Reading a minibinder's interface with a DUF4129 protein

A tyrosine sits at the end of a helix, just ahead of a loop carrying a glycine and a phenylalanine. With nearby histidines and basic side chains, it forms our site on a DUF4129 domain-containing protein from Gammaproteobacteria. Every structure and outcome here comes from computation, and none from a binding measurement.

Here is the target, possibly one domain of the full protein: MTTWSKHHLNTLAKQGYLVPLHSVDLQQQASRKNQAWQHKLMNQAVSFLTEYDLLFRRLTQLLILQGYDFSNVHPHQTLKKLLLLLETNIYSNAELSHLVECRHNLKYGFMDSPTPQAIALLDELSTRLKQFNA

And here is the starting binder, 91 residues long: MSKKAKDIKEYIQEELKGKKSISKEKMKEIVFATDPDGAKFDKKTKSFVFAYDNAEDENDPVVIFRYNTKKKLVEVLEKKHKDLKKYLSKI

Modelled complex:
Amino acid sequence: MTTWSKHHLNTLAKQGYLVPLHSVDLQQQASRKNQAWQHKLMNQAVSFLTEYDLLFRRLTQLLILQGYDFSNVHPHQTLKKLLLLLETNIYSNAELSHLVECRHNLKYGFMDSPTPQAIALLDELSTRLKQFNA
Amino acid sequence: MSKKAKDIKEYIQEELKGKKSISKEKMKEIVFATDPDGAKFDKKTKSFVFAYDNAEDENDPVVIFRYNTKKKLVEVLEKKHKDLKKYLSKI
């Protein structure tokens, strides 16, 4: 069963939007690409949780040097409060709540991959906090 | 029992308010606040099992929080740290 005309696909390929594939084993190529994509999604989740843990540890070091440590309950809510105080008017409570919720859901298996918004925020926060530890 | 394990157990018990049954949403709220080290799903009982590995000594108790998804029942257990791996392997 086909869903596109060959003429239209060739036109898009000539325009550089598609690349032709070798016809020898298209099912195997599709399967290999699907497996690579699944592997990338798993690695992205692991990378996100690892980067989140590194952010947490960096903030903990700063906090201890100022004479404080996290209490034993609500550590991620506290993390959010500390980030809001550190960067007033740059990040909203909603953005940071989404980041923390993504971390929670990924860690306990309620979500399979982080959102692009959470990834971008985490990367930005990680970059900013490296400046404090440099 | 370490101070962290004691604080976590006390928080869970306070949030439960003596109830044996809570919503899934309340369970998640407790779990997110206490940050367990890991989670497993017990297929025999259809229950989430959250472990808090906060022991400094192998004989210190650690907290386990269970949530039965069918009956919405909670259970707070203590196991010696050295017995935690054996307990989790049976799930």
């Amino acid at each position: 069963m086909t869903t596109w005309s060959k003429h239209h696909l060739n036109t898009l390929a000539k325009q550089g939007y598609l690349v032709p594939l070798h016809s020898v084993d298209l099912q195997q190529q599709a399967s290999r690409k699907n497996q690579a994509w699944q592997h990338k999604l798993m690695n992205q989740a692991v990378s996100f949780l690892t980067e989140y843990d590194l952010l947490f540890r960096r903030l903990t070091q700063l906090l201890i040097l100022q004479g404080y440590d996290f209490s034993n309950v609500h550590p991620h809510q506290t993390l959010k409060k500390l980030l809001l105080l550190l960067e007033t008017n740059i990040y909203s409570n909603a953005e940071l709540s989404h980041l923390v919720e993504c971390r929670h859901n990924l860690k306990y298996g309620f979500m399979d991959s982080p959102t692009p918004q959470a990834i971008a925020l985490l990367d930005e926060l990680s970059t900013r906090l490296k400046q404090f530890n440099a | 029992m370490s101070k962290k394990a004691k604080d976590i157990k006390e928080y869970i018990q306070e949030e439960l308010k003596g109830k044996k049954s809570i919503s899934k949403e309340k369970m998640k709220e407790i779990v997110f606040a206490t940050d367990p080290d890991g989670a497993k799903f017990d297929k025999k009982t259809k229950s989430f099992v959250f472990a808090y590995d906060n022991a400094e000594d192998e004989n210190d108790p650690v907290v386990i929080f269970r949530y039965n998804t069918k009956k919405k029942l909670v259970e707070v257990l203590e196991k010696k740290h050295k017995d935690l791996k054996k307990y989790l392997s049976k799930i």

That tyrosine is the target's Y108. The binder's second helix and neighbouring strands meet Y108 and F110, its first helix lies along the target's loop from N72 to H74, and its D35 reaches H76 and R103. Substitutions always belong to the binder, and each variant is compared with the working design, the best so far.

We begin with P36A, in the loop after the second helix. The proline rests against the target's Y108, while its backbone hydrogen-bonds to K107 and Y108. The variant scores about level with the start and is set aside. Alanine keeps these contacts, so the proline ring appears dispensable. The binder's A39 now meets Y108, and D35 loses its hydrogen bond to that tyrosine.

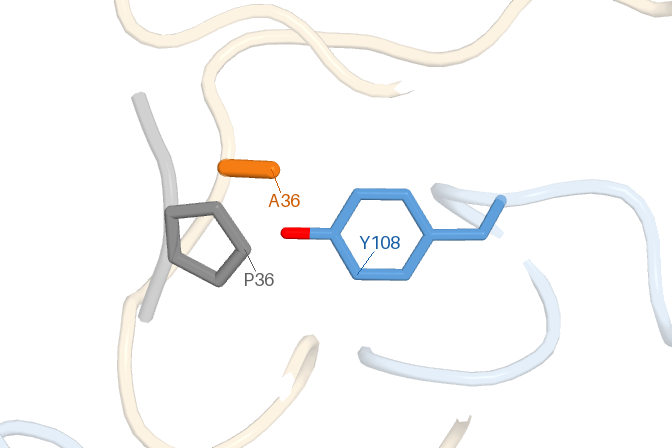
P36A beside the target's Y108, with the old side chain gray, the new one orange and target residues blue. These views use one predicted model apiece and draw its polar contacts as dashes; some don't hold up in repeat predictions, and the text doesn't count them.

The next variant combines A33N, D37S and F48M. A33, in the second helix, touches the target's H74 and bonds with it backbone to backbone. On the strands, D37 grazes K107 and F48 leans on F110. This combination scores below the start. Asparagine adds a hydrogen bond to H74 while the binder's Y11 loses its own, and serine and methionine keep the old contacts. Competition for H74 is plausible, but no substitution can be singled out.

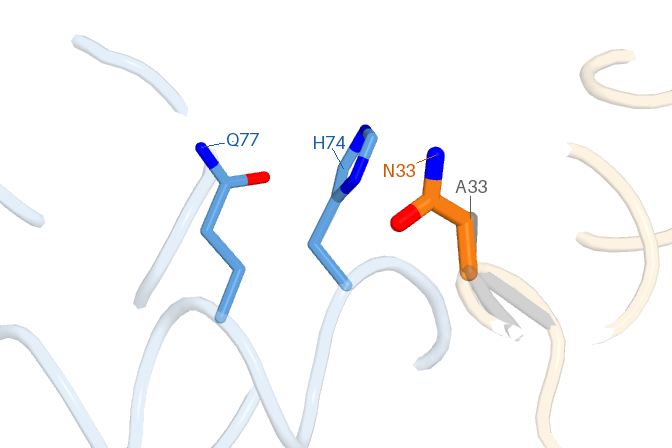
A33N near the target's H74 and Q77, with the old binder overlaid on the new pose.

Now take F48K alone, replacing that second-strand phenylalanine against the target's F110. It scores above the start and becomes the working design. Lysine still touches F110 and adds a hydrogen bond to the backbone of Y108. The binder's K24 also meets F110, though P36 loses its bond to K107. Lysine probably suits this spot because its carbon chain can cover a ring while its amine reaches a carbonyl at the helix end.

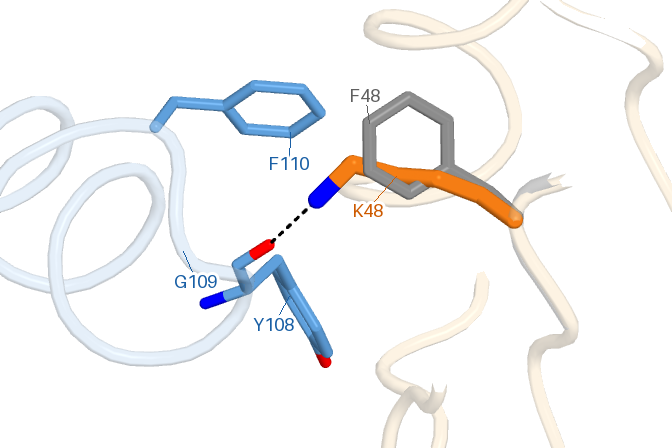
F48K with the target's Y108, G109 and F110, the old binder superimposed on the new pose.

F32Y adds a hydroxyl to a second-helix ring that lies against the target's H104, Y108 and F110. The variant scores much the same as the working design, which stays. Tyrosine gains a hydrogen bond to N105 but gives up F110, and the two effects may cancel.

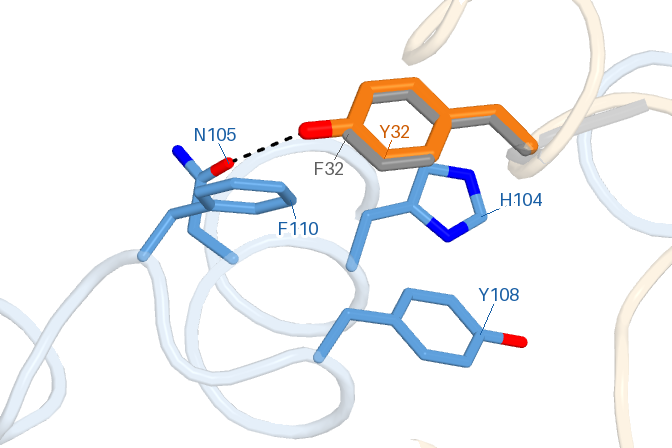
F32Y among the target's H104, N105, Y108 and F110.

P36A returns, accompanied by K17G in a loop and K80P in the fourth strand. Neither lysine keeps contact with the target, while the proline touches Y108 and bonds to it through the backbone. Together they score above the working design, and all three are carried forward. Alanine preserves the proline's contacts, the other two positions stay off the interface, and D35 again loses its bond to Y108. The contacts do not explain the gain. P36A alone was neutral earlier, so the distant substitutions may contribute, but neither is tested separately.

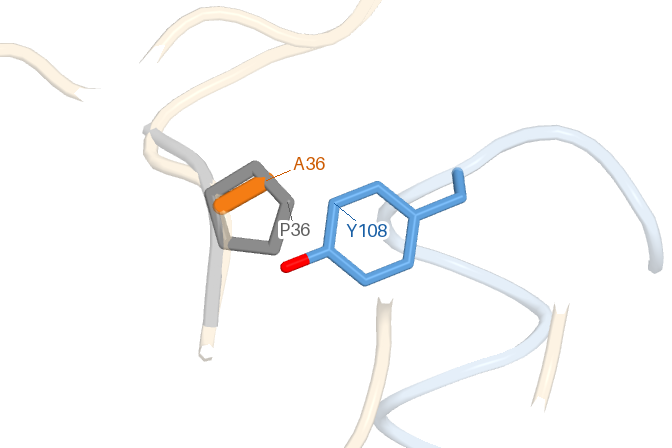
P36A next to the target's Y108.

Back on the second helix, we try K28I. In the working design, this lysine hydrogen-bonds to the target's N105 and lies along F110. The result scores below that design. Isoleucine keeps F110 but cannot make the hydrogen bond. Elsewhere, D35 gains a salt bridge to K107 and leaves P75, F32 leaves F110, and Y11 loses its bond to H74. The position seems to benefit from a long chain with a polar tip.

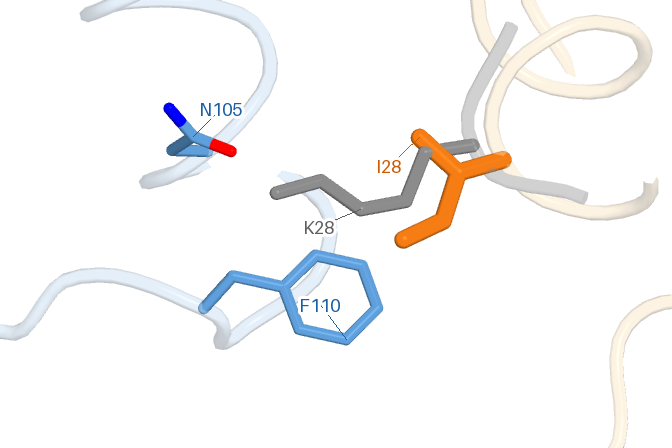
K28I with the target's N105 and F110.

A36L enlarges the loop alanine that nestles against the target's Y108 and bonds to it through the backbone. This variant scores far below the working design. Leucine's backbone bonds to both K107 and Y108, yet the close packing with Y108 is gone. D35 trades P75 for K107, and the binder's K24 and K48 both leave F110. Most likely the larger side chain does not fit and displaces the loop.

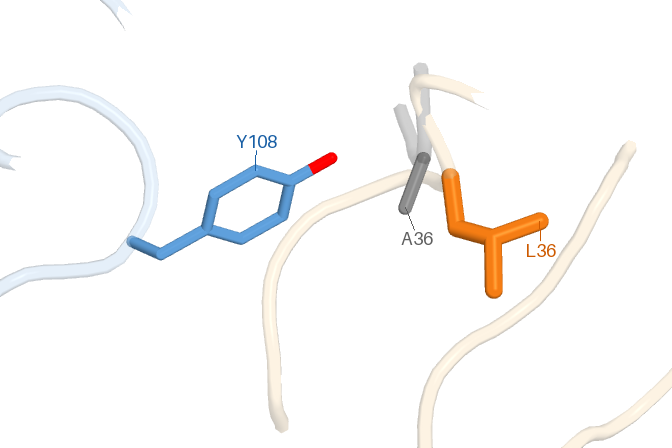
A36L beside the target's Y108.

In the first helix, K3Y replaces a lysine that only brushes the target's N72. It scores far below the working design. The tyrosine touches S71 and N72 and hydrogen-bonds to the S71 backbone, but the binder's K4 loses N72 and Y11 no longer rests against H74. The new ring may be unseating its own helix.

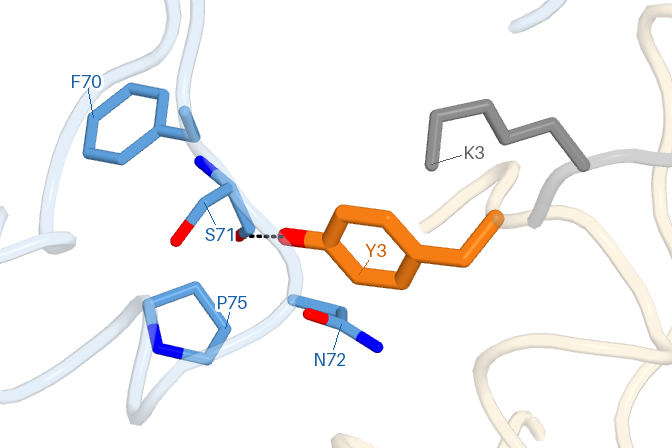
K3Y near the target's F70, S71, N72 and P75, with the old binder overlaid on the new pose.

Next come K24N, F32W and D35N together. On the second helix, K24 touches the target's F110, and F32 touches H104, Y108 and F110. D35, in the following loop, sits against P75 and H76, hydrogen-bonds to H76 and forms a salt bridge with R103. The trio scores far below the working design, and the binder cannot be placed reliably. A shorter chain, a bulkier ring and a lost charge are all possible causes.

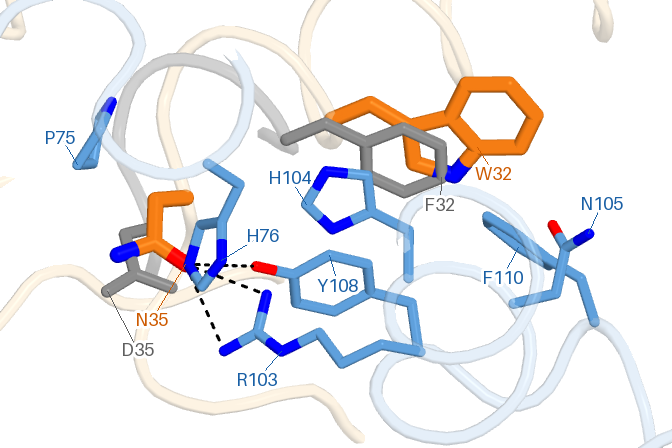
D35N and F32W with target residues including H76, R103, H104, Y108 and F110.

Y11S removes a first-helix ring that covers the target's V73 and H74 and hydrogen-bonds to H74. Here the variant scores far below the working design, with no trustworthy pose to inspect. Serine keeps a hydroxyl, so the tyrosine's reach and ring surface are probably what matter.

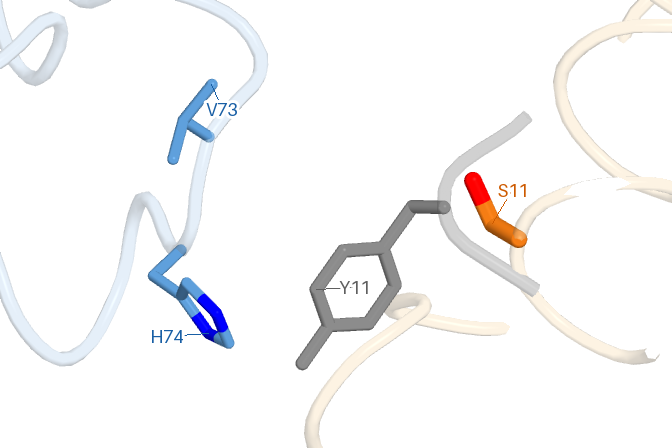
Y11S with the target's V73 and H74.

Consider K4S, D35M and A36W. K4, in the first helix, touches the target's N72, D35 engages P75, H76 and R103, and A36 adjoins Y108. This set scores far below the working design, and its placement is uncertain. Methionine cannot form the salt bridge, and tryptophan is larger still than the leucine tried at 36, but we cannot divide the blame.

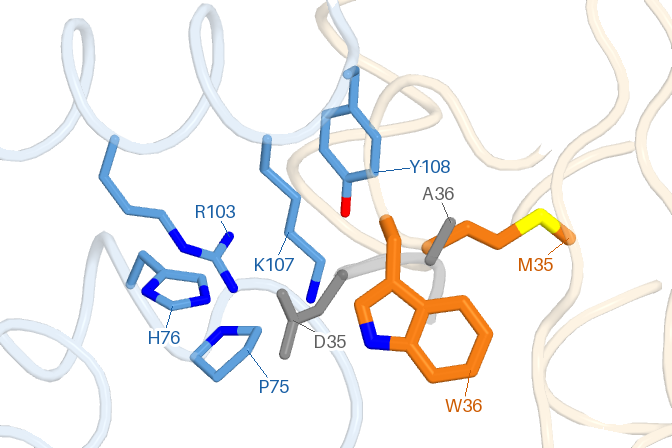
D35M and A36W near the target's H76, R103, K107 and Y108, with the variant superimposed on the earlier design's pose.

F41Y adds a hydroxyl in the first strand, where the phenylalanine has no lasting contact with the target. The variant scores above the working design and takes its place. Tyrosine also stays clear of the target, so contacts offer no explanation. An effect within the binder's own fold is possible.

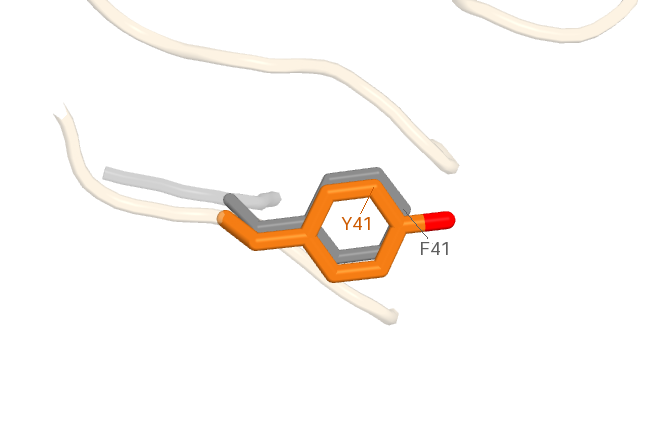
F41Y, with no target residue near enough to draw.

Another variant joins K4A, F32L and A33N. K4 touches the target's N72, F32 lies against H104, Y108 and F110, and A33 pairs with the backbone of H74. It scores far below the working design. Alanine keeps N72, while leucine retains H104 and meets H76 but loses Y108 and F110. Asparagine again bonds to H74 as Y11 loses that bond. The binder's K28 also loses N105, and K48 leaves F110. Poorer coverage of the aromatic pair is a likely factor, though no substitution is isolated.

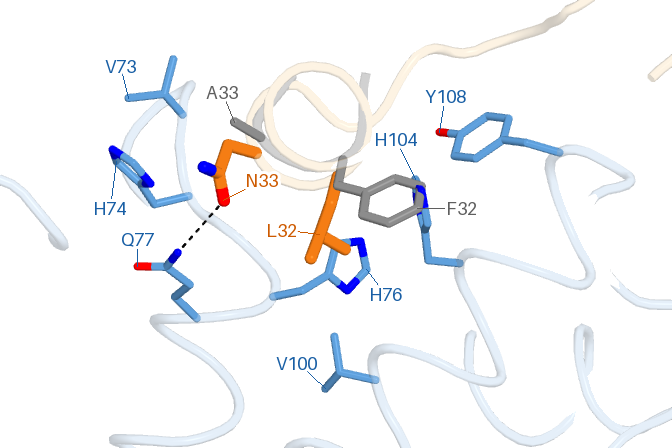
F32L and A33N among target residues including H74, H76, H104 and Y108.

With A36I, we revisit the loop alanine against the target's Y108. Isoleucine scores far below the working design. The backbone bond survives, but the packing against Y108 disappears, and D35 again trades P75 for K107. The binder's M27 leaves F110, and Y11 loses its bond to H74. Since proline and alanine both fit, limited room is the simplest reading.

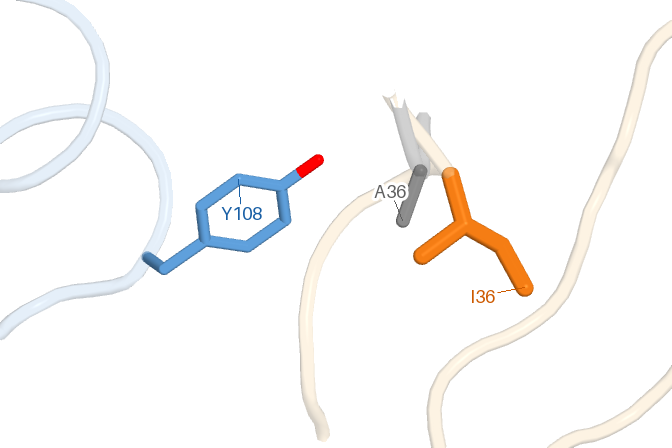
A36I beside the target's Y108.

Now we combine D35Y, A39R and F50L. D35 holds the target's H76 and R103, while A39 and F50, on the first and second strands, both touch Y108. The combination scores far below the working design and yields no dependable pose. Losing the charge, crowding Y108 or removing a ring beside it could each be responsible.

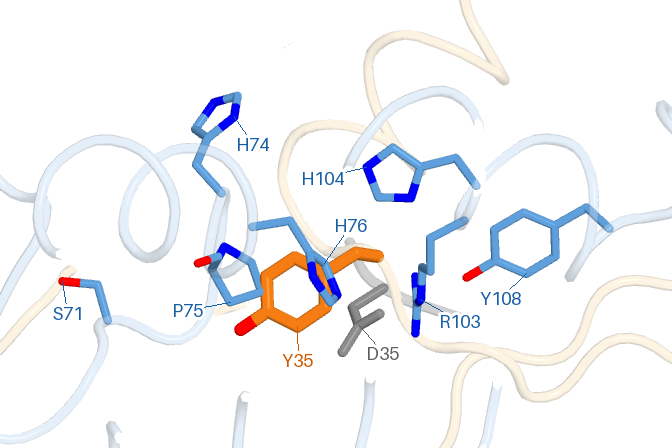
D35Y near the target's P75, H76, R103 and Y108, with the variant overlaid on the earlier design's pose.

D35W changes only that loop aspartate, with its hydrogen bond to the target's H76 and salt bridge to R103. The variant scores far below the working design. Tryptophan touches the target's W37, F56, P75 and H76, but both polar links are gone. Added hydrophobic surface apparently cannot replace a small acid here, which fits the other variants that remove D35.

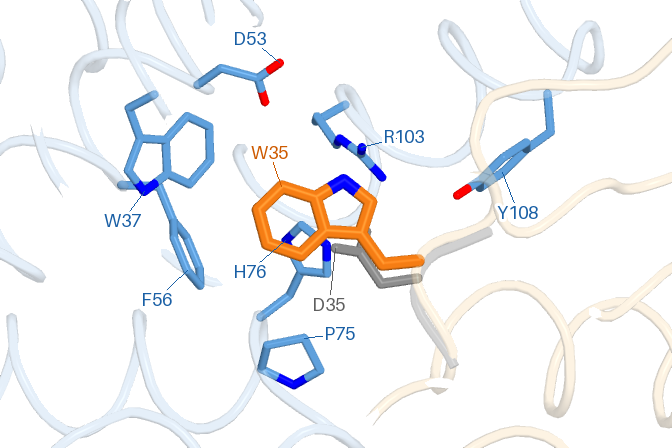
D35W among target residues including W37, F56, P75, H76 and R103.

The overall best design carries K17G, P36A, F41Y, F48K and K80P. It scores far above the start, and its predicted interface is confident.

Its sequence is: MSKKAKDIKEYIQEELGGKKSISKEKMKEIVFATDADGAKYDKKTKSKVFAYDNAEDENDPVVIFRYNTKKKLVEVLEKPHKDLKKYLSKI

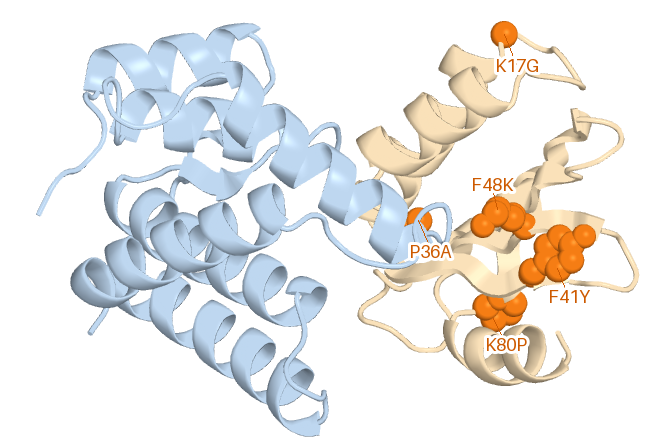
The final complex, with the target pale blue, the binder pale orange and side chains that differ from the start as orange spheres.

So what does this target want? The predictions favor a binder that surrounds its Y108 and F110. That means an aromatic ring at binder position 32, phenylalanine or tyrosine, and lysines at 28 and 48, which lie against F110 while bonding to N105 and the Y108 backbone. The binder's K24, M27, V31, A39 and F50 complete this patch, although none is tested alone. Across the site, the predictions favor aspartate at 35 for the target's H76 and R103, tyrosine at 11 for V73 and H74, and a compact alanine or proline at 36 against Y108.

They disfavor bulky side chains at 35 and 36, serine at 11, isoleucine at 28 and tyrosine at 3. Asparagine at 33 is suspect, though seen only in combinations. Above all, avoid buying a new contact by disturbing the existing ones.